# Substitutions in a minibinder against Glcg protein

The starting design is an 82-residue minibinder that lays a β-sheet against Glcg protein from Hyphomicrobiales. Every structure and binding outcome described here is computed rather than measured.

Target sequence: MSVMRETLTLSHSGAVQALVAAIAHAEKIGVPQCIFIVDVSGETITSIRMDGAKYLSMHTARAKARTAASSNAPTGTMSFEFGTAAGIASQGGVTHLPGGLPIRFGRRLAGAIGVGSGTGDQDFEVARAALAAIGADAV

Starting design: SREEAIEYLEKAAEQGNEDAKEALKRIEEEEPEVSKHKMDITINGELRSYTAFSFTFEDESMIVVLIDENGELVVVAEVEDV

Computed backbone of the complex, before any changes:
Amino acid sequence: MSVMRETLTLSHSGAVQALVAAIAHAEKIGVPQCIFIVDVSGETITSIRMDGAKYLSMHTARAKARTAASSNAPTGTMSFEFGTAAGIASQGGVTHLPGGLPIRFGRRLAGAIGVGSGTGDQDFEVARAALAAIGADAV
Amino acid sequence: SREEAIEYLEKAAEQGNEDAKEALKRIEEEEPEVSKHKMDITINGELRSYTAFSFTFEDESMIVVLIDENGELVVVAEVEDV
């Protein structure tokens, strides 16, 4: 039994490429966003608050990214009751709000993205543009 | 500023940047609209300032390049119309 295991980690260069693509898509659809890209541990690699984005989305987009990294799944799939309780227990670190996606390569988790200030569908659209730009698994 | 963006891409391509070479080929063939703007992003807790050139193609896909404060091309991002 090895005391070590390999893990896949998103590089900051890859994170910035994903972020830039997300920003460009958000501008194209006319919906300024807060965008966070985190590693597998939920620590922020890169982020932006676009001019005109809602300031509270700096909190919710981060929570979406961290939730997606922790669950290895899109946000918005928790029950209202569980998601609310988890949000309280984590002091805002977990959310059931839609707009967070895991970043995977070959089904291996490498990080996550969280997008806020649009509708749930707009947030996911921006997140998916970021995934496509770096060749991550479609979600 | 199209000429300015091309110069950065050509420099990076000469240095072996394959993404820059691919971007140049498409830009020359399709002649996209170009815009220049400042992009400030946080990387690993540090705010970094970039000059961004965005190329918008007829199919509404985009190529975005970032130039750092030293004048070096550091990012080529392809944005597909999804």

The binder's first strand pairs with a target strand: T42 makes backbone hydrogen bonds to target T46 and S47, and the loop residue N44 makes one to target I45. Nearby, binder M39 rests on target I23, I41 on target L19 and I48, and I43 on target V16.

The third and fourth strands cover a target helix. Binder V64, L66 and A77 gather around target V20, while M62, V75 and V79 meet target A24, Q17 and A21, respectively. Target K28 forms a backbone hydrogen bond with binder E60 and a salt bridge with binder D81, and the binder's last residue, V82, touches target A129.

Each design is compared with the baseline, the best design so far. Substitutions are always in the binder, and target residues are marked as such.

## Design 1: I41→L/N44→Q

True or false: I41→L/N44→Q strengthens binding to the target.

Prediction: False; computed binding is essentially unchanged, and the starting design remains the baseline.

Leucine keeps the size and hydrophobic character of I41, which lies against target L19 and I48. N44 bonds to target I45 through its backbone, as glutamine also could. This similarity may explain the tolerance, but the variant has no reliable pose to confirm it.

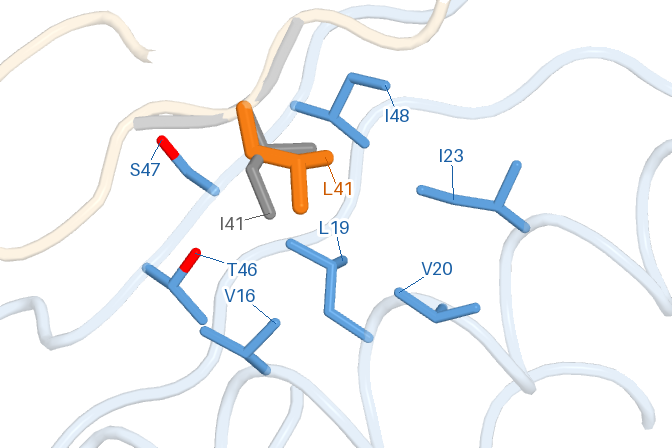
I41→L near target L19, I23 and I48, with the old side chain gray, the new one orange and target residues blue. Each close-up shows one of several predicted models, with close polar atoms joined by dashes; the description keeps to bonds found in a majority of the models.

## Design 2: I43→W/V82→M

Does I43→W/V82→M reduce binding to the target?

Prediction: Yes, it is expected to reduce it.

Tryptophan puts a large ring where I43 meets target V16, and methionine lengthens the side chain beside target A129. Crowding is plausible, but the new contacts are uncertain and neither substitution can be blamed alone.

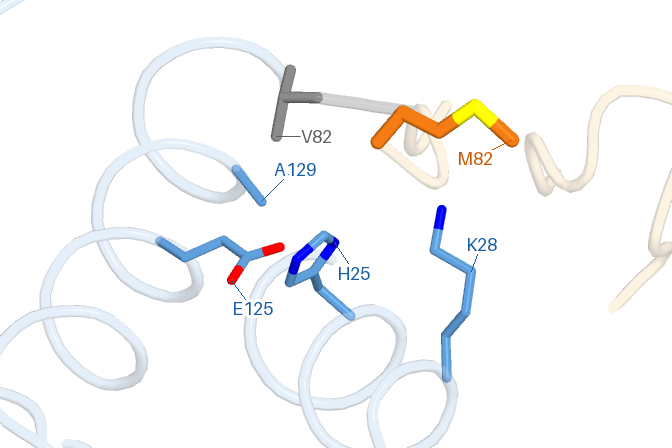
V82→M near target H25, E125 and A129, with the variant laid onto the baseline's pose.

## Design 3: I43→V

Say whether I43→V hurts or helps binding.

Prediction: Neither; modelled binding is about the same, and I43 stays.

Valine is one carbon smaller but still branched and hydrophobic, which may be enough to cover target V16. The variant cannot be placed well enough to check.

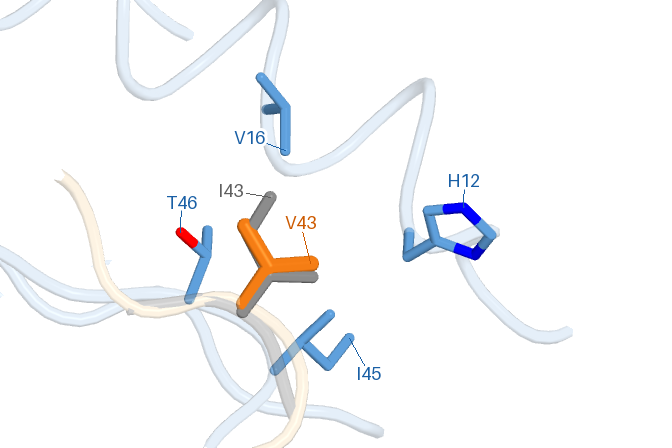
I43→V beside target H12, V16 and I45.

## Design 4: V79→I

How would you describe the impact of V79→I on binding?

Prediction: Negative, most likely.

V79, on the fourth strand, sits against target A21. A helix can approach closely at an alanine, so even one added carbon may be too much. With no dependable pose for I79, that remains an inference.

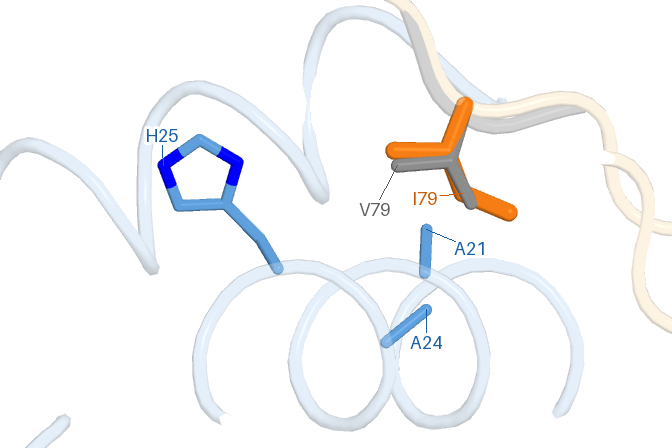
V79→I beside target A21, A24 and H25.

## Design 5: L66→F/V75→L

Suppose L66→F/V75→L is introduced. What happens to binding?

Prediction: Computed binding decreases.

L66 touches target V20, and V75 touches target Q17. Both substitutions add bulk over this stretch of helix and together might hold the sheet away from it. The new arrangement is unresolved, as is each substitution's share of the loss.

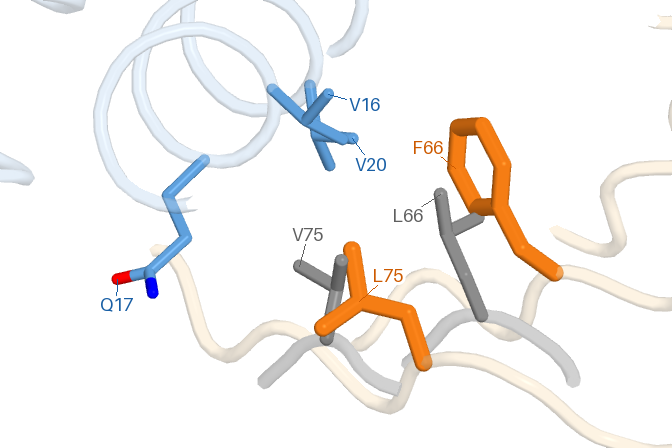
L66→F/V75→L beside target V16, Q17 and V20.

## Design 6: T42→L/A77→V

Could you say whether T42→L/A77→V is a favourable change?

Prediction: Neutral; binding is expected to be similar, and the baseline stands.

The binder adopts a different pose, however. Where T42 bonds to target T46 and S47, L42 only grazes target A21, A132 and A133. Position 77 moves from target V20 to target L19. The result therefore says little about how either side chain suits the original pose.

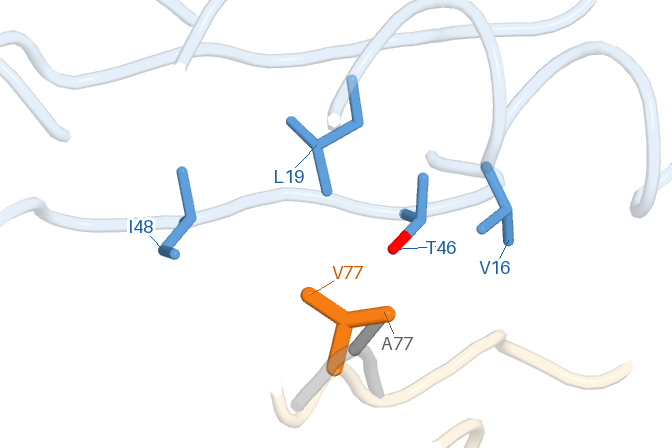
A77→V near target V16, L19 and I48, with the old binder laid onto the new pose.

## Design 7: E60→D/L66→I

True or false: E60→D/L66→I strengthens binding.

Prediction: False; modelled binding gets weaker.

Aspartate keeps the charge near target K28 on a shorter side chain, and isoleucine moves a branch point beside target V20. Both changes look mild, and without a trustworthy pose the contacts do not explain the loss.

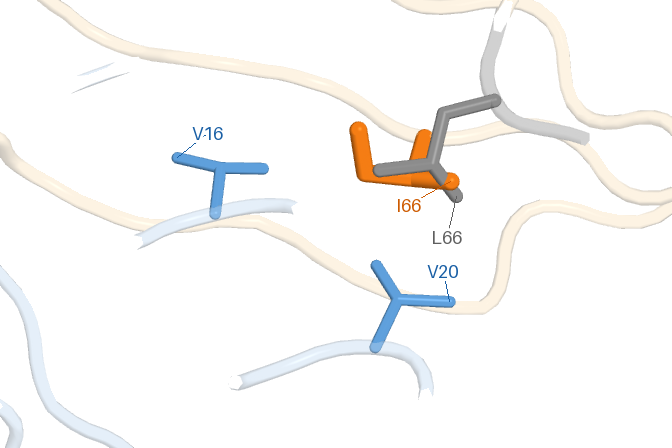
L66→I beside target V16 and V20.

## Design 8: T42→V/A77→Y

Does T42→V/A77→Y reduce binding?

Prediction: Yes, predicted binding falls.

Valine removes the hydroxyl of T42, in the segment paired with target T46 and S47. Tyrosine puts a large ring where alanine meets target V20. That ring may not fit, but the pose is uncertain and the two effects cannot be separated.

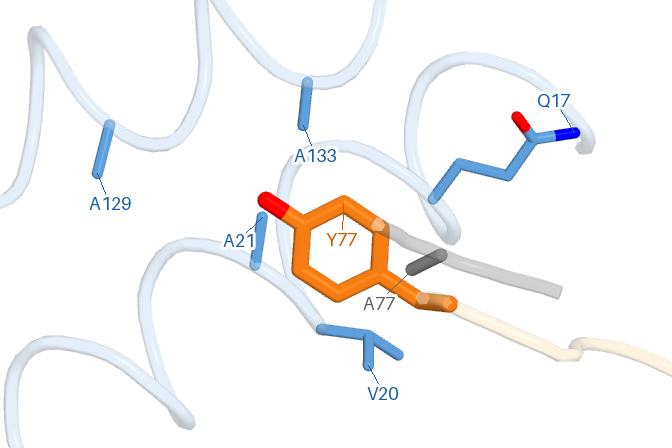
A77→Y beside target Q17, V20, A21 and A133.

## Design 9: E80→P/V82→I

Say whether E80→P/V82→I hurts or helps binding.

Prediction: It helps computed binding, and this design becomes the baseline.

E80 has no consistent contact with the target, whereas P80 rests on target A132 and A133. I82 keeps valine's contact with target A129 and also reaches target H25, E125 and R128. Proline offers the alanines a nonpolar ring and may stiffen the binder's tail, while isoleucine can lie along the carbon-rich parts of charged side chains. Either or both could supply the gain.

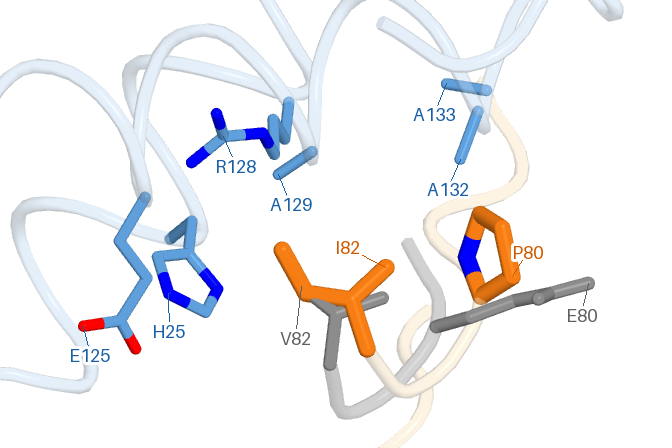
E80→P/V82→I beside target H25, E125, R128, A129, A132 and A133.

## Design 10: V64→W/I82→Q

How would you describe the impact of V64→W/I82→Q?

Prediction: Strongly negative, most likely.

V64 meets target V20 in the middle of the interface, where tryptophan probably lacks room. Glutamine also replaces the hydrophobic I82 with a polar side chain. No reliable pose emerges to show which matters more.

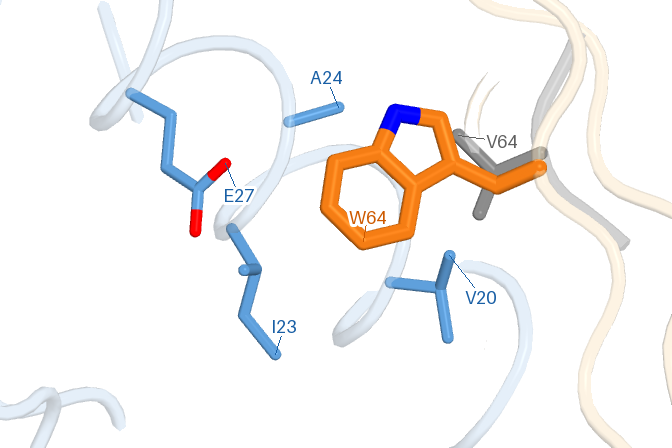
V64→W beside target V20, I23, A24 and E27.

## Design 11: A77→I

If A77→I is introduced, what happens to binding?

Prediction: Modelled binding increases, and I77 joins the baseline.

A77 touches target V20, while the longer I77 reaches target A133. Elsewhere, binder H37 gains packing and a hydrogen bond with target E27, while I43 loses a contact with target H12 and L66 loses its contact with target V20. This single substitution earns the credit, perhaps because isoleucine suits a strand and fills space that alanine leaves empty, without the bulk of tyrosine.

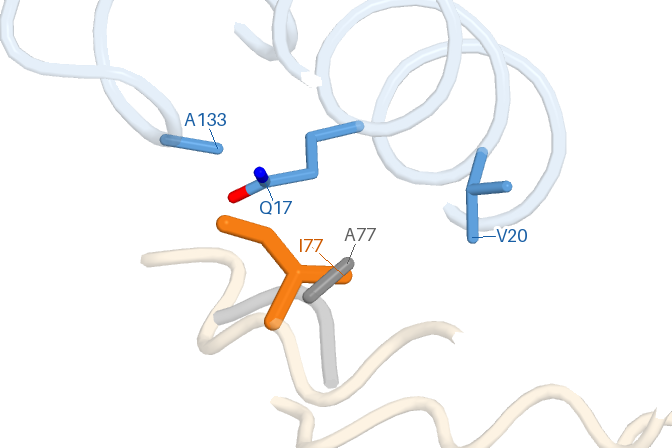
A77→I beside target Q17, V20 and A133.

## Design 12: I41→Y/V75→N

Is I41→Y/V75→N a favourable change for binding?

Prediction: No, it is expected to be highly unfavourable.

Tyrosine brings a ring and a hydroxyl to the hydrophobic site between target L19 and I48. Asparagine is polar and suits a strand less well than V75, which only brushes target V16, Q17 and V20. Either could disrupt the fit, but the new contacts are unknown.

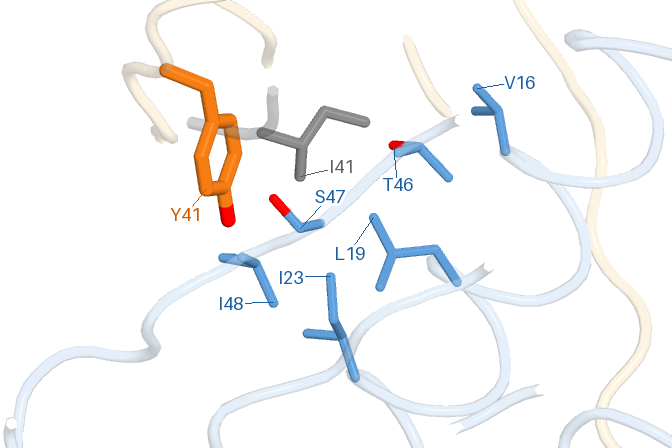
I41→Y near target L19, I23 and I48, with the variant laid onto the baseline's pose.

## Design 13: N44→M/I82→Y

True or false: N44→M/I82→Y strengthens binding.

Prediction: False; computed binding weakens.

M44 keeps the backbone bond to target I45 and adds packing against it. Binder M39 also gains target V20, and I77 gains target Q17. Y82, however, lies on target A129 and A132, giving up target H25, E125 and R128. The loss at the tail may outweigh the additions: new contacts do not guarantee a better design.

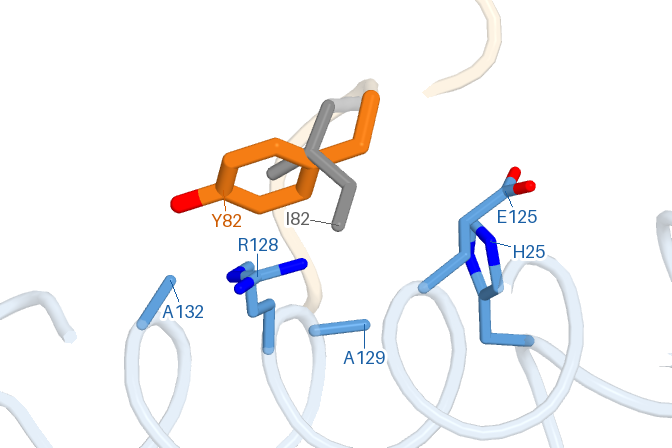
I82→Y beside target H25, E125, R128, A129 and A132.

## Design 14: D40→I/I82→Q

Does D40→I/I82→Q reduce binding?

Prediction: Yes, it lowers modelled binding.

Position 40 only skims target I48 with either side chain. Q82 loses the packing of isoleucine and just brushes target A132. Binder H37 also lets go of target E27, although I41 gains target V16 and L66 regains target V20. The tail is again a likely cause, though it is not tested alone.

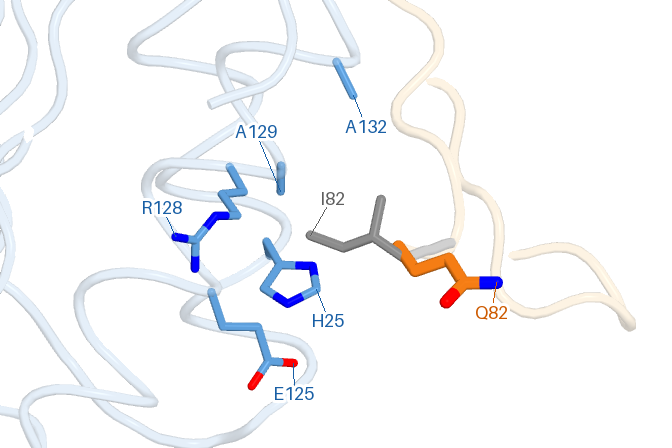
I82→Q beside target H25, E125, R128, A129 and A132.

## Design 15: I41→W/T42→S

Say whether I41→W/T42→S hurts or helps binding.

Prediction: It hurts predicted binding severely.

Tryptophan may overfill the site at target L19 and I48, and serine may loosen the strand that pairs with target T46 and S47. The variant has no dependable pose. Together with design 12, it suggests that position 41 tolerates aromatic rings poorly, although both designs carry a second substitution.

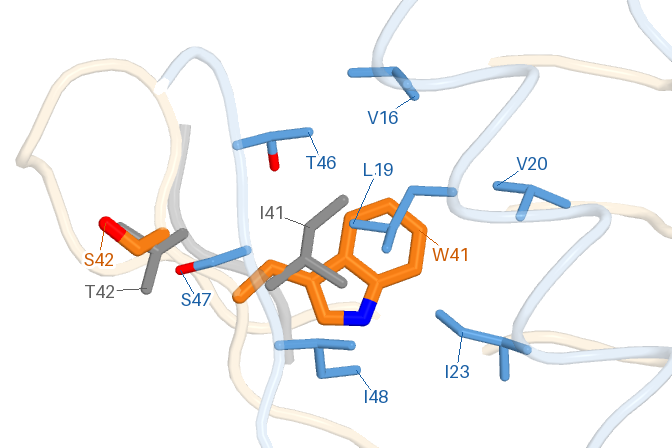
I41→W/T42→S beside target L19, I23, T46, S47 and I48.

## Design 16: S54→I/V75→L

How would you describe the impact of S54→I/V75→L?

Prediction: Positive, most likely, and both substitutions enter the baseline.

S54, on the second strand, makes no lasting contact, whereas I54 reaches target A24. L75 turns valine's glancing touch into packing on target Q17 and V20. Binder M39 and L66 gain target V20 and I77 gains target Q17, while H37 loses its hydrogen bond to target E27.

Broader hydrophobic cover of the helix plausibly explains the gain. V75→L also appears in the less favourable design 5, so either L66→F causes that loss or the value of leucine depends on its neighbours.

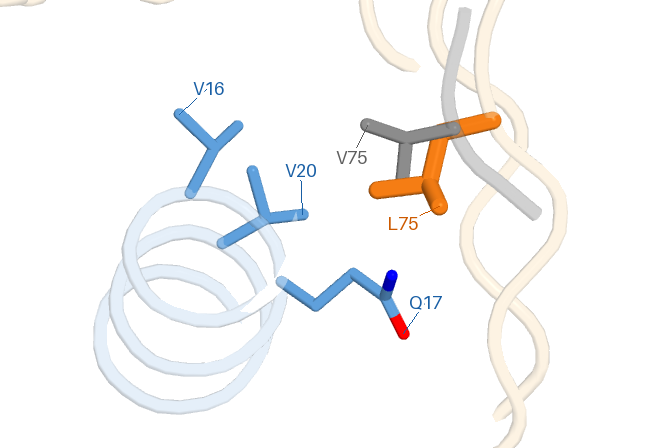
V75→L beside target V16, Q17 and V20.

## Design 17: I43→V

Suppose I43→V is introduced into this baseline. What happens to binding?

Prediction: Computed binding stays put, and I43 is retained.

V43 keeps the contact with target V16 and adds target H12, while I41 also reaches target V16. As in design 3, either branched side chain seems adequate here.

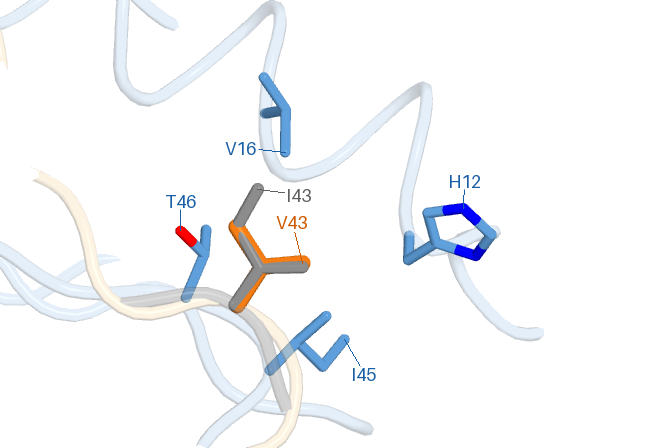
I43→V beside target H12, V16, I45 and T46.

## The final design

Design 16 is the best overall, with far better predicted binding than the start and a confidently modelled interface. It carries S54→I/V75→L/A77→I/E80→P/V82→I.

Final sequence: SREEAIEYLEKAAEQGNEDAKEALKRIEEEEPEVSKHKMDITINGELRSYTAFIFTFEDESMIVVLIDENGELVLVIEVPDI

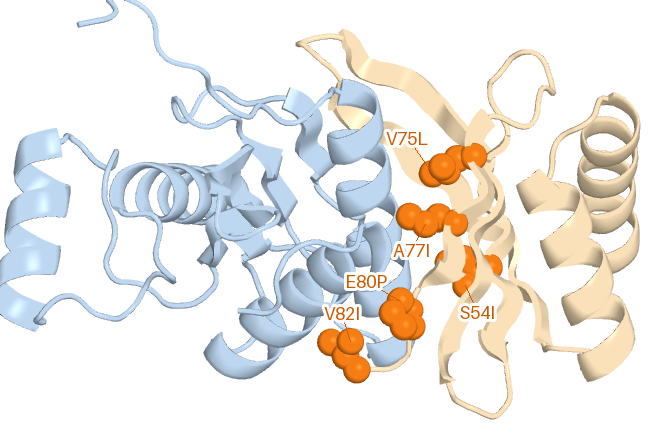
The whole final complex, with the target pale blue, the binder pale orange and side chains that differ from the start as orange spheres.

## What this target wants from a binder

The predictions favour a sheet that pairs with the target's strand through the backbone of binder positions 42 and 44 and covers the neighbouring helix with medium-sized hydrophobic side chains. Isoleucine or leucine appears acceptable at 41, and isoleucine or valine at 43. Binder M39, V64, L66 and L75 surround target V20, I54 and M62 cover target A24, and V79 meets target A21. Isoleucine at 77, spanning target Q17 and A133, has the clearest individual support.

At the edge, the favoured design keeps E60 and D81 beside target K28 and H37 against target E27. Its tail places proline at 80 on target A132 and A133, and isoleucine at 82 among target H25, E125, R128 and A129.

The predictions discourage isoleucine at 79. They also argue against aromatic rings at 41, 43, 64, 66, 77 and 82, and polar amides at 75 and 82, although that evidence comes from paired substitutions. Modest hydrophobic additions where the binder falls short of the target fare best.